The binder covers the substrate cleft of bacterial dihydrofolate reductase and the loops and helices around it, a surface of aliphatic and aromatic side chains with charged residues along its rim.

Target sequence: MISFLWAQDEKGVIGRNNQLPWYIPEDLKYFKKTTMGHPIVMGRKTFESIGKPLPGRQNIIITRDENFCAKDCLVLQSKHQLLNWADQQDKEVFITGGAEIFGLFMDKVDRLYVTKIFANIEGDTYFPIIDWSEWELVSSEKGPKNEENPYDYEFQVYERK

The 63-residue starting minibinder: MKNLSDEELFKLQYKIAQKYSARRSMRKLRKMGFEVTDEIKENLREFVKLFAPVAQFNDEDDQ

Here is the predicted structure of the unmutated complex.
């Protein structure tokens, strides 16, 4: 099972000036809780930004660079290699970004974990276009507000119809 | 050195990690006079991962 996990506003805004336009520490807790014990998939640039594998999760890096190595990580070179590997797993595999990796797997994703912020937030960066008519909401949980975030938000899970 | 509560320091980590890789974030905090504990290192790596979709959409090679 291939899943996506991200946060956006009502219109798909995910960022402004290379930053999140909101402060929601509960989304970090949700990311950690949801992915813990599961494989997580990222691009090379994302891995280089964190510098070490995240604990408690099988860290998988997709890059076409055949010479790239990362200690305690699985390095794969293609979408096909990941799909074949995932078919052997009994666990949900999370695609966690960035943008290129989400785009690469958009046609194969089975489940969407989206933190939906119920606002029209000014932004310059959007999540890739999703035809929501193809997706069914199967779970929703209201998130707690914080002092600096005046917006309501939910942790939503969608499955492909 | 800033006199920050635990919550304010956590928020500072969150803000810095939006701009910089985990290693550069650690260096920034040290330059501001903060001790970078193992807990702070772990937080910074988790934050940078959370922000990766945004950074990858708009960042040049600031890694």
């Amino acid at each position: 099972m291939i899943s996506f996990l991200w946060a956006q506003d009502e219109k798909g805004v995910i960022g402004r000036n290379n930053q999140l336009p909101w402060y929601i520490p509960e989304d970090l807790k949700y990311f950690k809780k949801t992915t813990m014990g599961h494989p997580i998939v990222m691009g090379r640039k994302t891995f280089e930004s964190i510098g070490k594998p995240l604990p408690g999760r099988q860290n998988i890096i997709i890059t076409r660079d055949e010479n790239f190595c990362a200690k305690d990580c699985l390095v794969l070179q293609s979408k096909h290699q990941l799909l074949n590997w995932a078919d052997q797993q009994d666990k949900e595999v999370f695609i966690t970004g960035g943008a290129e990796i989400f785009g690469l797997f958009m046609d194969k994703v089975d489940r969407l974990y989206v933190t939906k912020i119920f606002a029209n937030i000014e932004g310059d960066t959007y999540f890739p276009i999703i035809d929501w008519s193809e997706w069914e909401l199967v779970s929703s949980e209201k998130g707690p507000k914080n002092e600096e975030n005046p917006y309501d938000y939910e942790f939503q899970v969608y499955e492909r119809k | 050195m800033k006199n920050l509560s635990d919550e304010e320091l956590f928020k500072l980590q969150y803000k810095i990690a939006q701009k910089y890789s985990a290693r550069r974030s650690m260096r920034k905090l040290r330059k501001m006079g903060f001790e970078v504990t193992d807990e702070i290192k772990e937080n910074l790596r988790e934050f940078v991962k959370l922000f990766a979709p945004v950074a990858q959409f708009n960042d040049e090679d600031d890694q």

All structures and effects described here come from computational prediction, and none from measurement. Each mutant makes one replacement in the baseline, meaning the best binder design up to that point.

## Phe47Met

Phe47, in helix 3 of the binder, rests against target Leu28. If Phe47Met is introduced, the predicted verdict for binding is improvement, and the mutant becomes the baseline. Methionine touches the same leucine, so the contacts do not explain the gain, although a flexible chain may fit more easily than a ring.

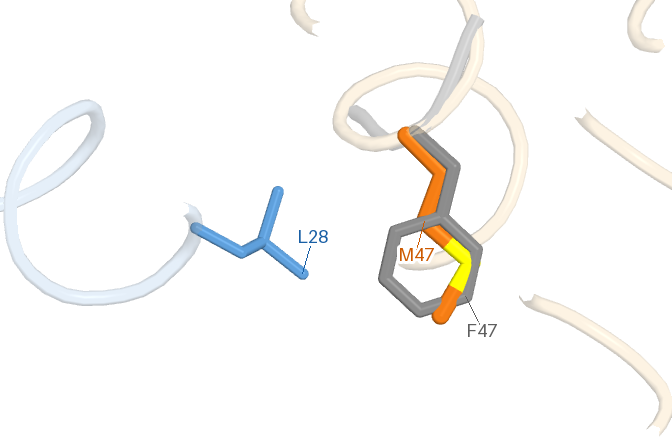
Phe47Met beside target Leu28, with the old side chain gray, the new one orange and target residues blue. Throughout, dashed lines are the polar contacts of just the one model drawn; some don't hold up in repeat predictions, and the text doesn't count them.

## Phe10Asn

Phe10, in helix 1, lies against target Pro25 and Leu28. With Phe10Asn introduced, predicted affinity falls sharply, and phenylalanine stays. The binder can no longer be placed reliably, probably because a small polar amide cannot cover this nonpolar patch.

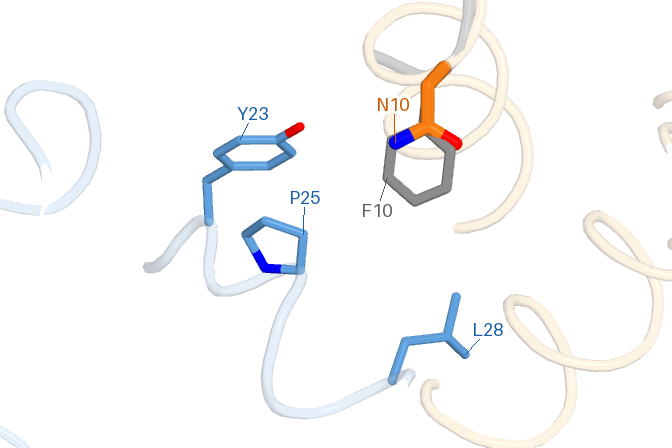
Phe10Asn laid onto the baseline pose, near target Tyr23, Pro25 and Leu28.

## Gln56Glu

Gln56, in the loop after helix 3, has no consistent partner on the target. Gln56Glu is predicted to make the binder far inferior to the baseline and is dropped. No dependable bound arrangement emerges. Lost contacts cannot account for this, but a negative charge may be poorly tolerated here.

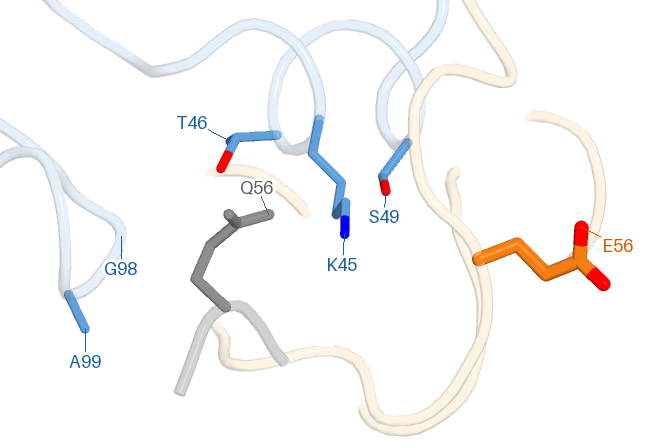
Gln56Glu laid onto the baseline pose, near target Lys45, Thr46 and Gly98.

## Tyr14Trp

Tyr14, in helix 1, touches target Tyr23. If Tyr14Trp is introduced, modelled binding improves, and the replacement is carried forward. Tryptophan reaches target Ile24 and Pro25 as well as Tyr23, and binder Phe10 now also meets that tyrosine. The larger ring likely covers this stretch more completely.

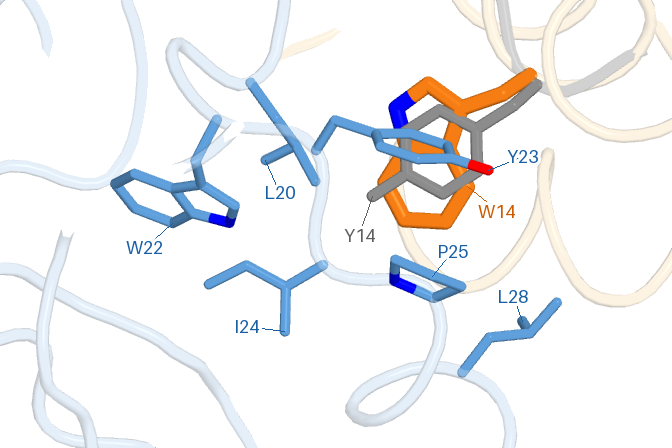
Tyr14Trp with target residues including Tyr23, Ile24 and Pro25.

## Glu42Asp

Glu42, in helix 3, forms a salt bridge with target Lys32. With Glu42Asp introduced, computed affinity holds about steady, and the baseline is unchanged. The shorter aspartate loses the bridge, which suggests that this ion pair contributes little.

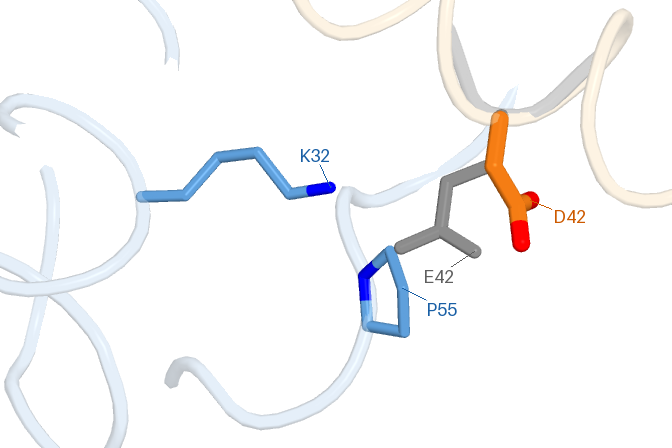
Glu42Asp near target Lys32 and Pro55.

## Val54His

Val54, in the loop after helix 3, nestles among target Ile14, Gly15, Gln19 and Leu20. Val54His is expected to leave binding far weaker than in the baseline, so valine stays. Histidine keeps only Ile14 of those partners and adds target Thr125, while binder Pro53 meets target Phe102. The larger, more polar ring apparently does not fit the valine's niche.

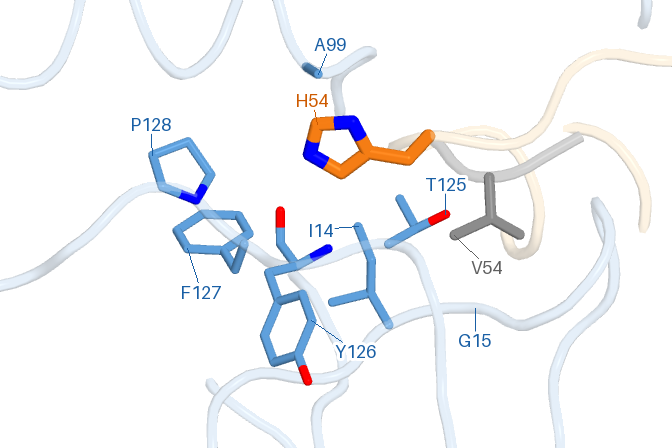
Val54His with target residues including Ile14, Gly15 and Thr125.

## Phe51Tyr

Phe51, in helix 3, leans on target Leu20. If Phe51Tyr is introduced, the prediction is impaired binding, and the mutant is set aside. Tyrosine leaves Leu20 for target Asn18 and Gln19, hydrogen bonding to the Asn18 backbone. Binder Val54 also gains Asn18, and binder Pro53 loses target Gly98. The new hydrogen bond seemingly fails to repay the lost hydrophobic contact.

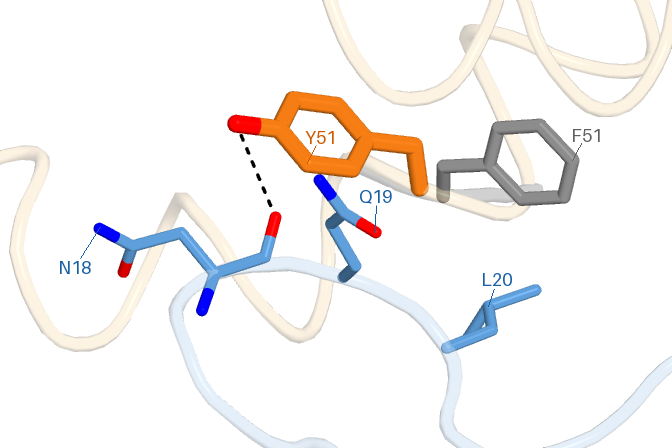
Phe51Tyr beside target Asn18, Gln19 and Leu20.

## Val48Trp

Val48, in helix 3, contacts target Ser49 and Ile50. With Val48Trp introduced, predicted affinity falls, and valine is retained. Tryptophan keeps both partners, but contacts shift elsewhere. Among other changes, binder Lys49 loses target Thr46 and its hydrogen bond to the target Thr96 backbone, while binder Leu50 gains target Asp27. The added bulk may alter how the helix sits in the cleft.

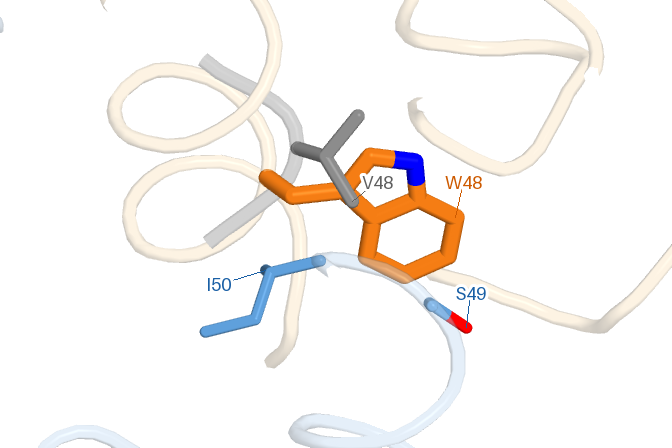
Val48Trp beside target Ser49 and Ile50.

## Lys11Tyr

Lys11, in helix 1, lies along target Tyr23 and forms a salt bridge with target Glu148. Lys11Tyr is computed to make the binder far inferior to the baseline and is not kept. Its position on the target becomes uncertain, possibly because a neutral ring cannot replace the ion pair.

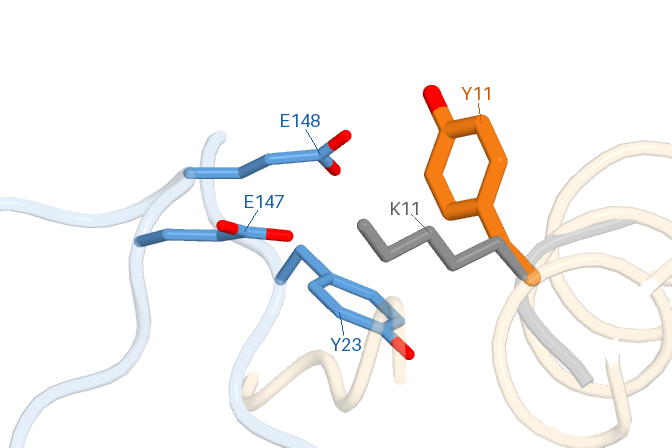
Lys11Tyr laid onto the baseline pose, near target Tyr23, Glu147 and Glu148.

## Lys11Leu

Here the same lysine, the partner of target Tyr23 and Glu148, gives way to an aliphatic residue. If Lys11Leu is introduced, the predicted verdict is severe impairment, and lysine stays. Again the binder has no reliable placement. Two different neutral residues fare alike, suggesting that the charge or long reach of lysine matters.

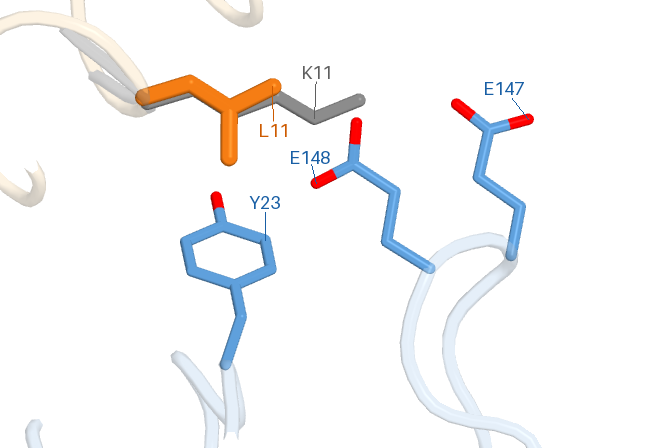
Lys11Leu laid onto the baseline pose, near target Tyr23, Glu147 and Glu148.

## Lys49Ala

Binder Lys49, in helix 3, reaches target Phe31, Met42, Thr46, Leu54 and Thr96, hydrogen bonding to the backbone and side chain of Thr96. With Lys49Ala introduced, predicted affinity rises, and alanine joins the baseline. It touches only target Phe31 and Ile50. Binder Lys19, Leu50 and Ala52 gain target Gln19, Asp27 and Gly97, respectively, while binder Pro53 loses target Gly98. Burying a charge in this largely nonpolar pocket probably costs more than the hydrogen bonds return.

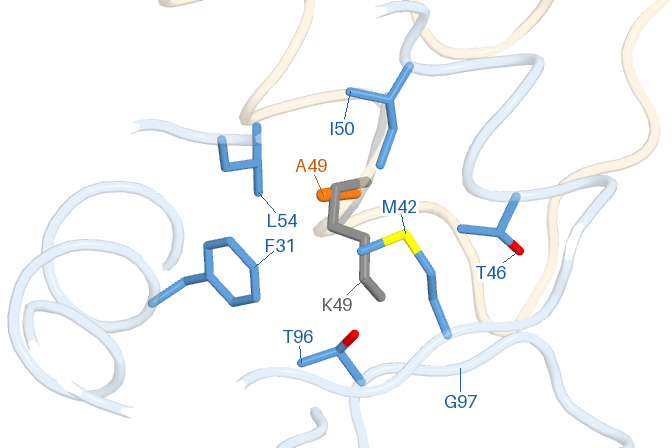
Lys49Ala among target residues including Phe31, Ile50 and Thr96.

## Phe57Thr

Phe57, in the loop after helix 3, touches target Ser49. Phe57Thr leaves predicted binding on par with the baseline and is not adopted. Threonine contacts target Lys45 instead, so the aromatic ring appears dispensable.

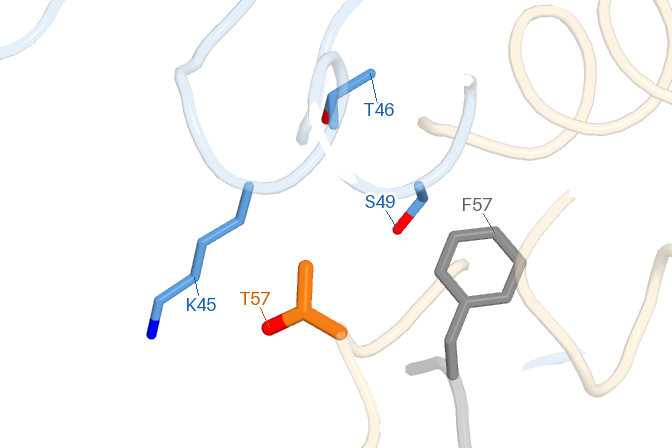
Phe57Thr near target Lys45, Thr46 and Ser49, with the old binder laid onto the new pose.

## Gln63Tyr

Gln63, at the binder's C terminus, makes no lasting contact with the target. If Gln63Tyr is introduced, computed binding shows essentially no change, and the baseline stands. Tyrosine meets target Ile62, Arg64, Ile101 and Leu104, and binder Asp62 meets target Thr63. The cost of ordering a mobile tail may offset these contacts.

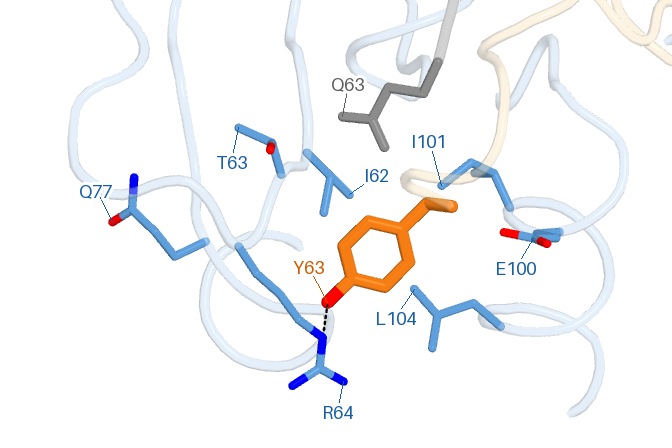
Gln63Tyr near target Ile62, Arg64, Ile101 and Leu104, with the old binder laid onto the new pose.

## Ser21Pro

Ser21, in the loop between helices 1 and 2, sits against target Ser49. With Ser21Pro introduced, modelled affinity stays about level, and serine remains. Proline preserves the contact, although binder Lys19 loses target Gln19. The turn seems to tolerate a rigid residue without a hydroxyl.

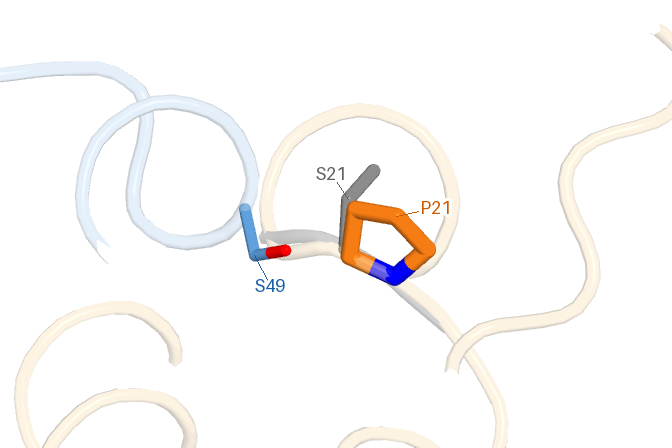
Ser21Pro beside target Ser49.

## Ala22Tyr

Ala22, in helix 2, touches target Ile50 and shares a backbone-to-backbone hydrogen bond with target Ser49. Ala22Tyr is predicted to make the binder inferior to the baseline and is dropped. Both local interactions survive, but binder Lys19, Glu46 and Ala52 lose target Gln19, Leu54 and Gly97, respectively. The large ring may nudge the binder out of its close fit.

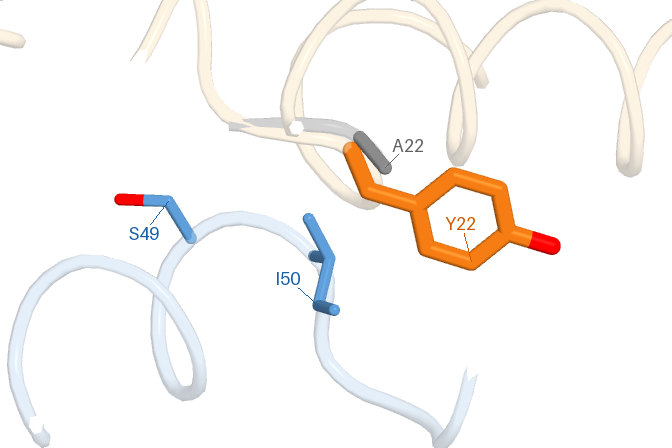
Ala22Tyr beside target Ser49 and Ile50.

## Glu7Phe

Glu7, in helix 1, lies against the like-charged target Glu148. If Glu7Phe is introduced, the predicted verdict is no appreciable change, and glutamate stays. Phenylalanine only grazes target Tyr23 and Glu148. Any repulsion it removes is probably weak.

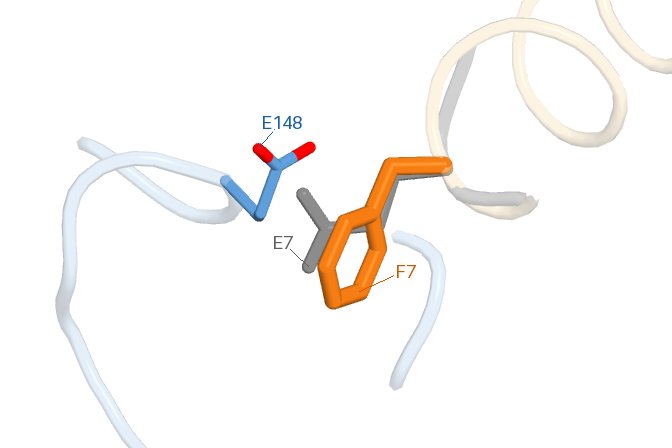
Glu7Phe beside target Glu148.

## The resulting design

The best design combines Phe47Met, Tyr14Trp and Lys49Ala. It is predicted to bind far better than the starting design, and its interface is modelled with confidence.

Final sequence: MKNLSDEELFKLQWKIAQKYSARRSMRKLRKMGFEVTDEIKENLREMVALFAPVAQFNDEDDQ

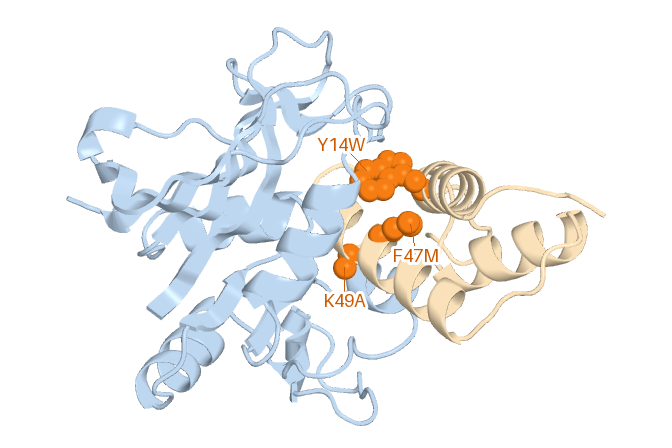
The whole final complex, with the target pale blue, the binder pale orange and side chains that differ from the start as orange spheres.

## What the predictions favor

Helix 3 and the loop after it occupy the cleft, where the predictions favor nonpolar side chains of matched size. These are methionine at binder position 47 against target Leu28, valine at 48 and alanine at 49 against target Ile50, and phenylalanine at 51 and valine at 54 against target Leu20. In helix 2, the small Ala22 is preferred to tyrosine.

Helix 1 covers the surface around target Tyr23 and Pro25, and does best with aromatic Phe10 and Trp14 alongside Lys11. That lysine is strongly preferred to tyrosine or leucine, although its salt bridge is not evident in the final complex. Binder positions 7, 21, 42, 57 and 63 each tolerate the one alternative tried.

The predictions argue against bulky rings at binder positions 22, 48 and 54, added polarity at 10 and 51, a buried lysine at 49 and a negative charge at 56. Extra contacts or hydrogen bonds do not by themselves improve predicted binding to this target.